# Refining a Minibinder Against a Leptospirillum HEPN Domain Protein

Target, a HEPN domain-containing protein from Leptospirillum: MPNSTDHLRYAEKHESFSNYLITQNIYLGWAITGLFYAAIHYIEAFLATVNIHSSQHRTRDSIIAENENLREVFLDFQELKNDSTQARYYGSEFTSDIVQERLENLQSLKSHILSLTK

Starting design, a minibinder of 63 residues: SYEEVRKAFFKTYEEKIDLALSGEKSVEEVNKELDELWEKAIEELKEIAKENGDPDSYIGALD

Computed backbone of the complex, before any changes:
């Protein structure tokens, strides 16, 4: 039931928390996960404006890859997703350089999404 | 279900972030709690995988 504005608020909260962790160079695995969940919320904010929902038959990955307005951010989204999966499920650790690259992925995705929802 | 375990965790995750951003809890305290809660969530997901006959690696593929 979150609308687009709710999703943007959640995205900004995840982003703020992750930026703090990055700036302090602590808990970088959680920083990566937060960047990924910010990206999810940016995507969902757009999807809410066009009434598109993921399901068992149409995953978020496929929606992003197939949507003309979203496919430009697919690689940014996948890099964030892959590193968050490594952090959460496989215990991977990340250098500050890698986290900075993922931050750039998020900023590119965010910029694109905000251009669509204005 | 896998989805129920994840939904419960991520609801708590967002609540914990709010506590850190408001200053009600320190960032260190929140991240320690997240580590502990996620470890428990992982144990639950692995138990579900075992009951279903799914390999442990499957729990990461469902996100």
């Amino acid at each position: 039931m979150p609308n687009s504005t709710d999703h943007l608020r959640y995205a900004e909260k995840h982003e703020s928390f992750s930026n703090y962790l990055i700036t302090q160079n602590i808990y970088l695995g959680w920083a990566i996960t937060g960047l990924f969940y910010a990206a999810i919320h940016y995507i969902e904010a757009f999807l809410a404006t066009v009434n598109i929902h993921s399901s068992q038959h149409r995953t978020r990955d496929s929606i992003i890859a197939e949507n003309e307005n979203l496919r430009e951010v697919f690689l940014d989204f996948q890099e964030l997703k892959n590193d968050s999966t490594q952090a959460r499920y496989y215990g991977s650790e990340f250098t500050s350089d890698i986290v900075q690259e993922r931050l750039e992925n998020l900023q590119s995705l965010k910029s694109h999404i905000l251009s669509l929802t204005k | 279900s896998y989805e129920e375990v994840r939904k419960a965790f991520f609801k708590t995750y967002e609540e914990k972030i709010d506590l850190a951003l408001s200053g009600e809890k320190s960032v260190e305290e929140v991240n320690k709690e997240l580590d502990e809660l996620w470890e428990k969530a992982i144990e639950e997901l692995k138990e579900i995988a075992k009951e279903n006959g799914d390999p442990d690696s499957y729990i990461g593929a469902l996100d």

The target site is mostly helical and rich in aromatic side chains, which offer both flat packing surfaces and hydrogen bonding groups. The binder's first helix lies against target Lys13, His14, Phe17 and Tyr37. Its second helix runs past target Tyr20, Tyr27 and Trp30 toward Arg88 and Tyr89, where the binder's C-terminal loop also rests.

All structures here are modeled, and every statement about binding is a prediction drawn from those models rather than a measurement. Each variant is compared with the parent, the best design so far, and its replacements are kept only if it ranks better. Target residues are labeled as such; all others belong to the binder.

## The helices and their polar contacts

The first variant has glycine in place of Asp18 and glutamine in place of Asn31. It ranks worse than the parent. Gln31 reaches beyond target Tyr27 to Phe17 and Trp30, hydrogen bonding with the latter, but Gly18 gives up a salt bridge to target Lys13. That loss, or glycine's poor helix propensity, may outweigh the gains.

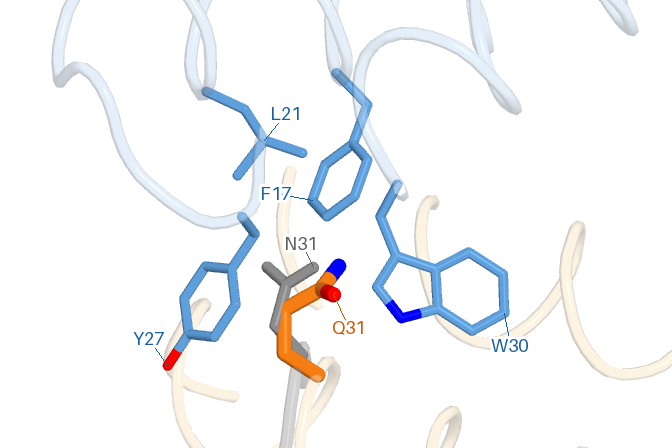
Glutamine (orange) in place of Asn31 (gray), with target Phe17, Leu21, Tyr27 and Trp30 in blue. In every panel, a dashed line is a polar contact in that particular model; the text follows the consensus of the predictions, so the two can differ.

With histidine in place of Glu28, predicted affinity is essentially unchanged. Both side chains pack against target Tyr27 and hydrogen bond to it, so the negative charge appears unnecessary.

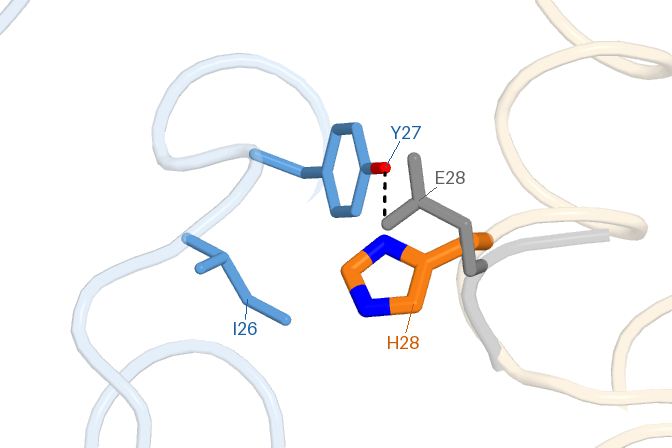
Histidine in place of Glu28, beside target Ile26 and Tyr27.

The next variant combines tyrosine in place of Ile17, isoleucine in place of Glu28 and tyrosine in place of Gly60. It underperforms in silico. Tyr17 still meets target Phe17, and Tyr60 gains packing against target Thr85, Tyr89 and Tyr90. However, Ile28 cannot hydrogen bond to target Tyr27, and Arg6, Tyr13 and Glu14 also lose hydrogen bonds, perhaps because the added bulk shifts the first helix.

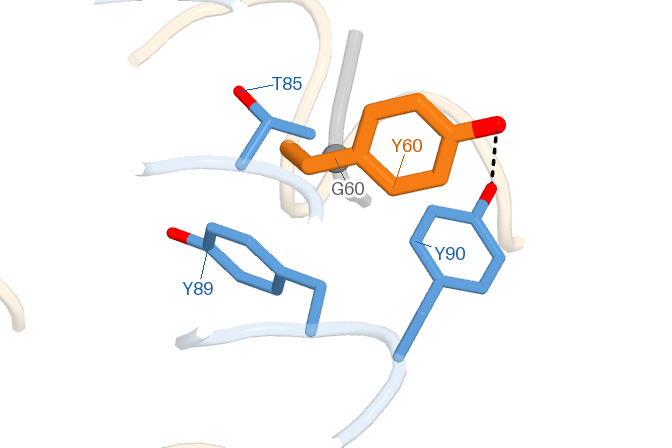
Tyrosine in place of Gly60, with target Thr85, Tyr89 and Tyr90.

Phenylalanine in place of Asp35 is computed to be favorable, and this variant becomes the parent. Aspartate hydrogen bonds to target Trp30, whereas phenylalanine only grazes it, so direct packing is an unlikely explanation. The benefit may come from removing a charge that is costly to shield from water, or from adjustments elsewhere: Tyr13 now meets target Tyr37, and Glu14 forms a salt bridge with target Lys13.

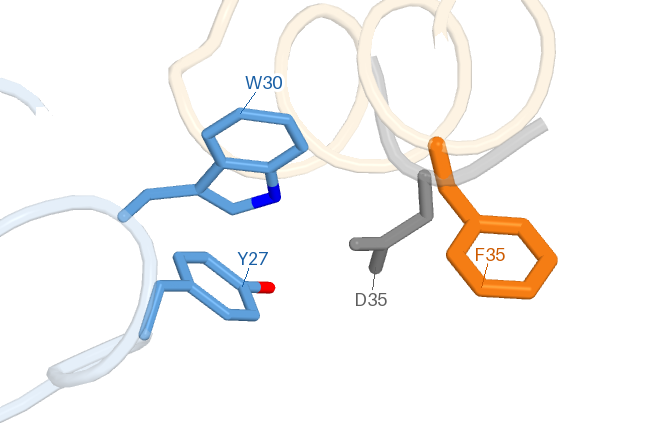
Phenylalanine in place of Asp35, near target Tyr27 and Trp30.

## The terminal loop and the middle of the first helix

One variant rewrites the tail, with phenylalanine in place of Ala61, methionine in place of Leu62 and glutamate in place of Asp63. Its predicted affinity is far lower. In the parent, this stretch of backbone hydrogen bonds to target Tyr37, Arg88 and Tyr89, while Asp63 pairs with target Arg88. The variant cannot be placed reliably on the target, so disruption of these contacts remains a conjecture.

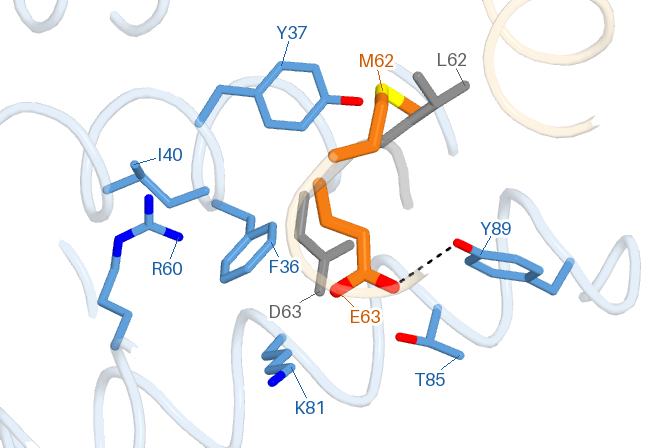
Glutamate in place of Asp63 and methionine in place of Leu62, with target Phe36, Tyr37 and Tyr89.

With phenylalanine in place of Ile17 and proline in place of Asp63, the design ranks far worse. Isoleucine fits against target Lys13, His14 and Phe17, but the new ring meets only the last. Proline makes backbone hydrogen bonds yet forfeits the salt bridge to target Arg88 and packing against target Phe36. Either replacement could be responsible.

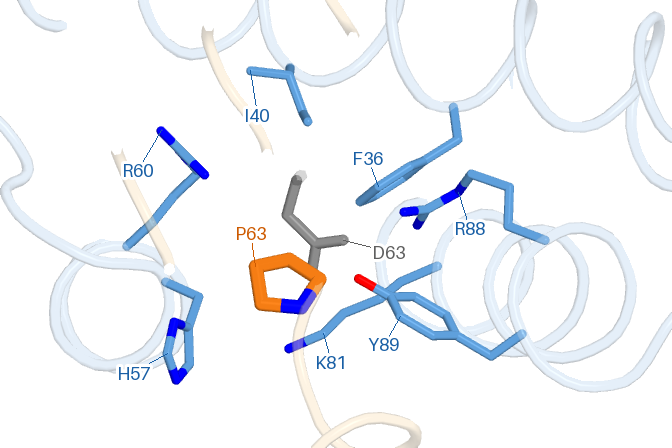
Proline in place of Asp63, near target Phe36, Arg88 and Tyr89.

Glycine in place of Tyr13, arginine in place of Ile17 and isoleucine in place of Ala61 are together predicted to be very harmful. No dependable model of the complex emerges. Plausibly, glycine leaves a hollow where tyrosine contacts target His14, Trp30 and Tyr37, while arginine brings a like charge toward target Lys13.

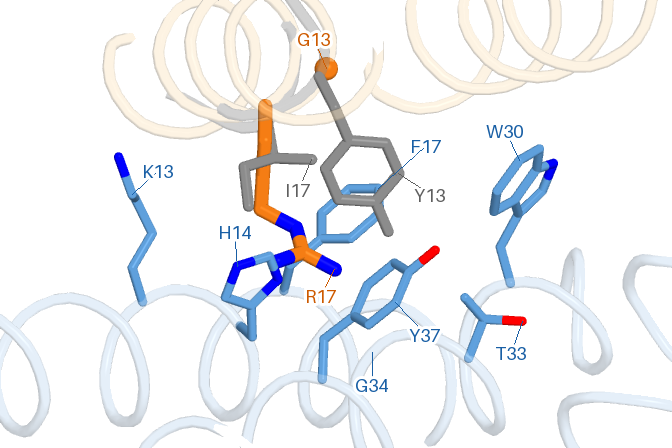
Arginine in place of Ile17 and glycine in place of Tyr13, overlaid on the parent's pose near target Lys13, His14, Phe17 and Trp30.

A variant with methionine in place of Ile17 and lysine in place of Trp38 has lower predicted affinity. Methionine keeps the isoleucine's partners. Lysine lies against target Trp30 and Arg88, but lacks the tryptophan's contact with target Tyr89 and its hydrogen bond to the target backbone. Lysine seems the likelier cause, although Glu14 also loses its salt bridge and the effects cannot be separated.

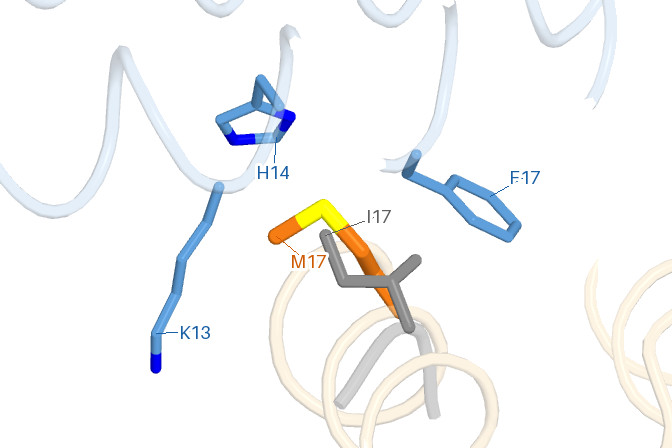
Methionine in place of Ile17, with target Lys13, His14 and Phe17.

Next come glutamate in place of Ile17, aspartate in place of Gly60 and glutamine in place of Leu62. The variant underperforms severely in silico. Its position on the target is too uncertain for contacts to be read. One possible cost is burying a carboxylate where isoleucine supplies a nonpolar surface to target Phe17.

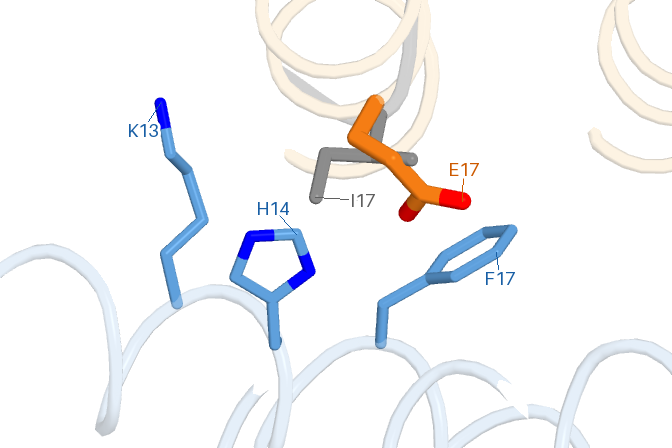
Glutamate in place of Ile17, overlaid on the parent's pose beside target Lys13, His14 and Phe17.

## The helical face and the loop beside target Tyr89

Leucine in place of Ala20, histidine in place of Glu28 and serine in place of Lys40 together rank better, and all three pass into the new parent. Leucine extends the alanine's contact with target Phe17 to target Tyr20. His28 packs and hydrogen bonds with target Tyr27, which Glu28 scarcely reaches in the outgoing parent. Position 40 makes no consistent contact. Since histidine alone is neutral in the starting design, leucine is a plausible, though unproven, source of the gain.

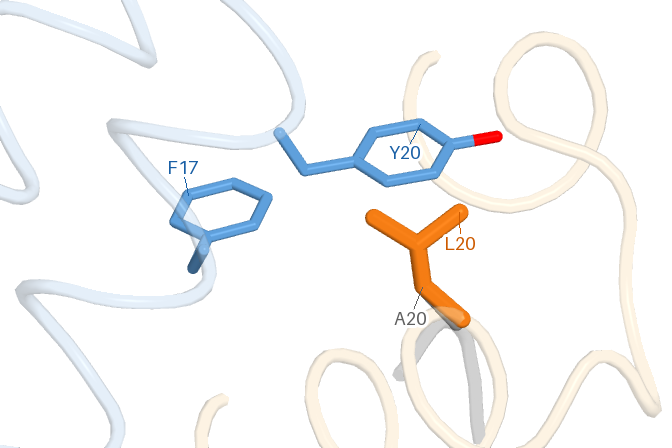
Leucine in place of Ala20, with target Phe17 and Tyr20.

Leucine in place of Gly60 is predicted to be harmless but no help. The side chain only brushes target Lys81. Backbone hydrogen bonds from positions 60 to 62 to target Tyr89 disappear while Ile59 gains one, suggesting that the loop can adjust.

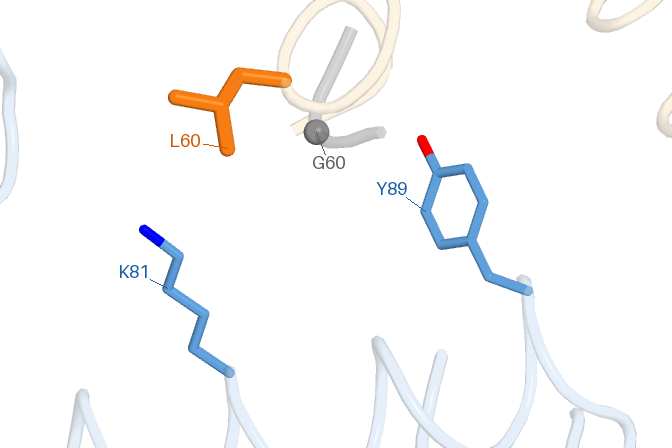
Leucine in place of Gly60, near target Lys81 and Tyr89.

With histidine in place of Tyr13, aspartate in place of Glu14 and methionine in place of Leu20, the design ranks about the same. His13 retains packing against target Trp30 and Tyr37, though not target His14. Asp14 keeps the hydrogen bond to that histidine but loses the salt bridge, and Met20 still spans target Phe17 and Tyr20. These related side chains apparently preserve enough of the original chemistry.

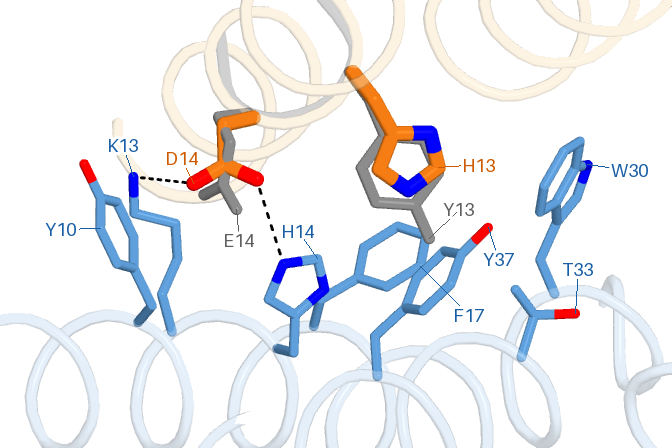
Histidine in place of Tyr13 and aspartate in place of Glu14, with target Lys13, His14, Trp30 and Tyr37.

Aspartate in place of Gly60, now on its own, leaves predicted affinity about level. It forms no salt bridge with nearby target Lys81, and the loop sheds some contacts with target Tyr89. The earlier steep drop involving Asp60 therefore probably owes more to Glu17 or Gln62, although the parent differs.

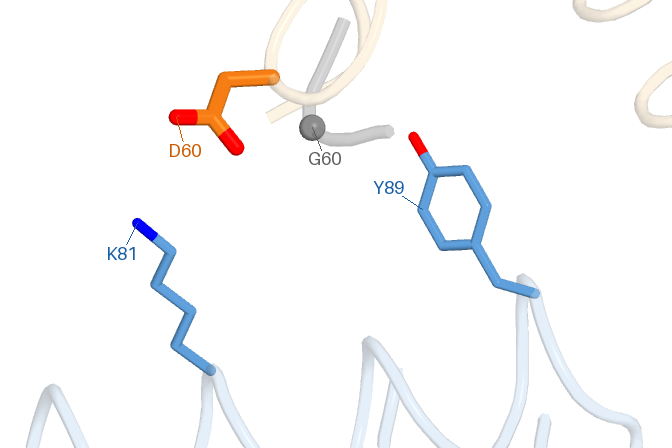
Aspartate in place of Gly60, near target Lys81 and Tyr89.

## The second helix and its neighbors

A variant with valine in place of Leu34 and asparagine in place of Phe35 outperforms the parent in silico and succeeds it. Valine keeps contact with target Trp30 while releasing target Phe17. Asn35 hydrogen bonds to target Trp30 as Asn31 ceases to, and Trp38 gains packing against the same ring. Asparagine may offer the original aspartate's hydrogen bond without its charge, but the credit belongs to the pair.

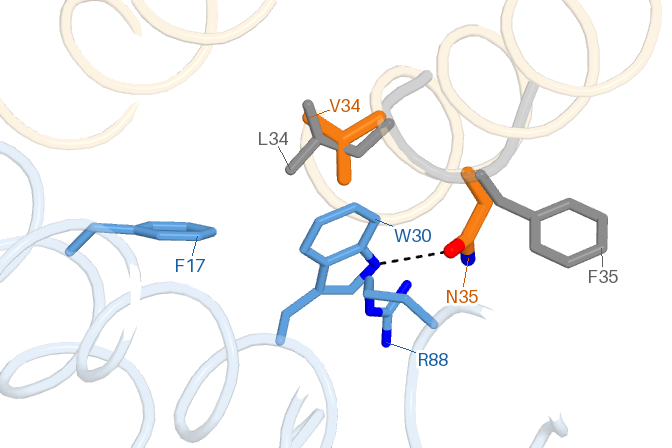
Valine in place of Leu34 and asparagine in place of Phe35, with target Phe17, Trp30 and Arg88.

Methionine in place of Ile59 is computed to be neutral. Either hydrophobic side chain rests against target Tyr89, so this contact does not seem to demand an exact shape.

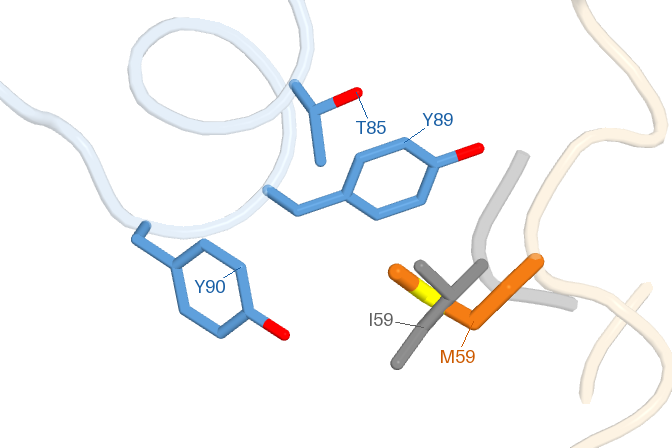
Methionine in place of Ile59, beside target Thr85, Tyr89 and Tyr90.

Threonine in place of Ile42 makes little difference to the ranking. The smaller residue largely withdraws from target Tyr89. That contact may be dispensable, or a renewed salt bridge between Asp63 and target Arg88 may compensate.

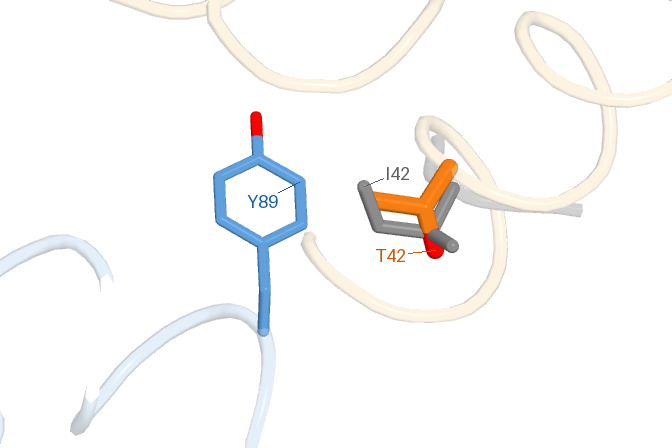
Threonine in place of Ile42, with target Tyr89.

Another variant carries isoleucine in place of Leu20, asparagine in place of Leu21 and leucine in place of Val34. The combination is computed to be strongly unfavorable. Ile20 keeps target Phe17 but misses target Tyr20, and Asn21 loses the leucine's packing against target Ser16 and Tyr20. Position 34 still meets target Trp30, which points tentatively to the lost nonpolar cover at positions 20 and 21.

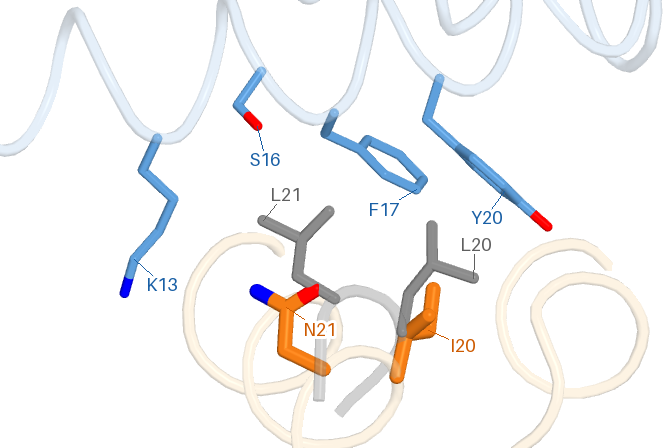
Isoleucine in place of Leu20 and asparagine in place of Leu21, with target Lys13, Ser16, Phe17 and Tyr20.

With lysine in place of Arg6 and leucine in place of Trp38, predicted affinity holds roughly steady. Position 6 remains a positive charge near target Arg60. Leu38 packs against target Trp30 and Arg88 but loses target Tyr89 and the backbone hydrogen bond, while Glu14 and Asp63 regain salt bridges. Lys38 has the same partners in a variant that ranks worse, so hydrophobic character may matter more here than the hydrogen bond.

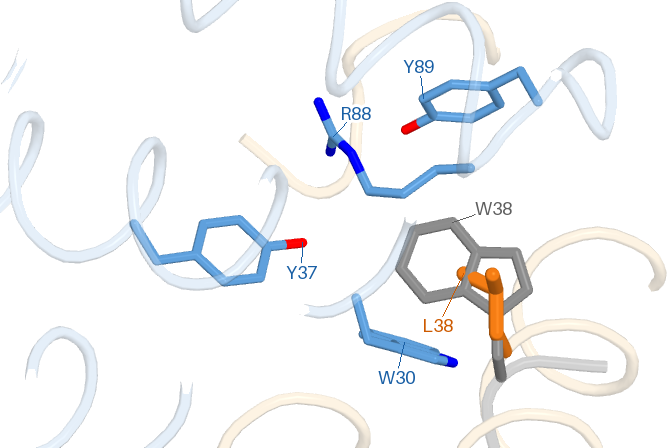
Leucine in place of Trp38, among target Trp30, Tyr37, Arg88 and Tyr89.

Serine in place of Asn31, leucine in place of Tyr58 and isoleucine in place of Gly60 together rank far worse. Serine still touches target Tyr27. Leu58 exchanges packing against target Tyr89 for a backbone hydrogen bond, and Ile60 loses the glycine's bond to that residue. Asp18 and Leu21 also lose packing, suggesting a wider shift that cannot be assigned to one replacement.

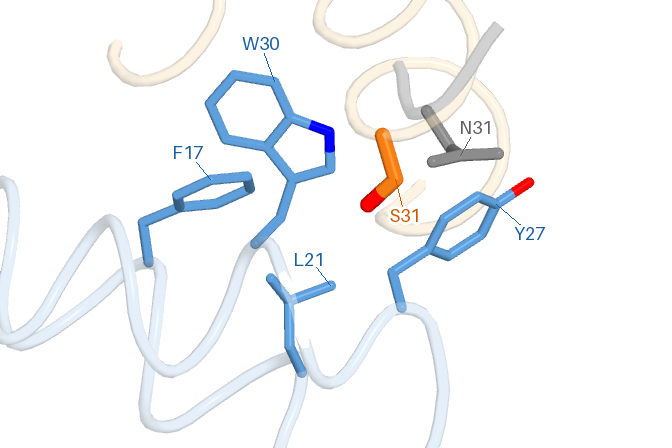
Serine in place of Asn31, with target Phe17, Leu21, Tyr27 and Trp30.

## The whole interface

The best design overall is the variant that introduces Val34 and Asn35, inheriting Leu20, His28 and Ser40. It ranks far better than the starting design, and its interface is modeled with confidence.

Final sequence: SYEEVRKAFFKTYEEKIDLLLSGEKSVHEVNKEVNELWESAIEELKEIAKENGDPDSYIGALD

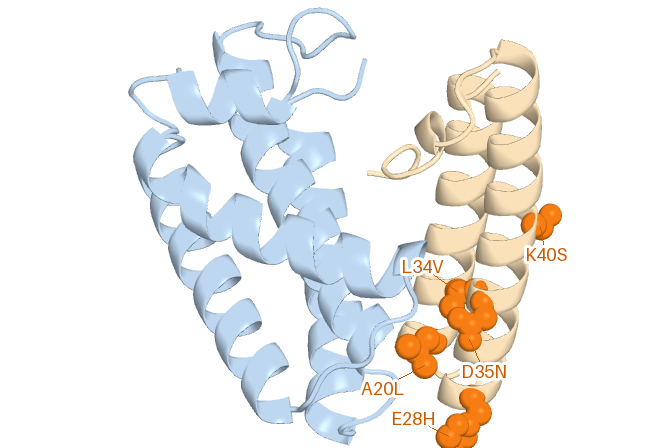
The final complex, with the target in pale blue, the binder in pale orange and side chains that differ from the start as orange spheres.

The predictions favor a binder that covers the target's aromatic residues with well-fitted nonpolar side chains. On the first helix, this means a ring at position 13 against target Trp30 and Tyr37, isoleucine at 17 against target Phe17, and leucine or methionine at 20 with leucine at 21 to reach target Tyr20. Acidic residues at 14 and 18 complement target His14 and Lys13.

On the second helix, the favored arrangement has histidine at 28 beside target Tyr27, and surrounds target Trp30 with valine at 34, uncharged asparagine at 35 and a sizable hydrophobic residue at 38. The terminal loop engages target Tyr89 through Tyr58, Ile59 and its own backbone. Positions 42, 59 and 60 tolerate the single replacements tried.

The predictions argue against aspartate at 35. On the less direct evidence of combined replacements, they also discourage charged or aromatic residues at 17, glycine at 13 or 18, a polar residue at 21, lysine at 38 and extensive rewriting of the tail.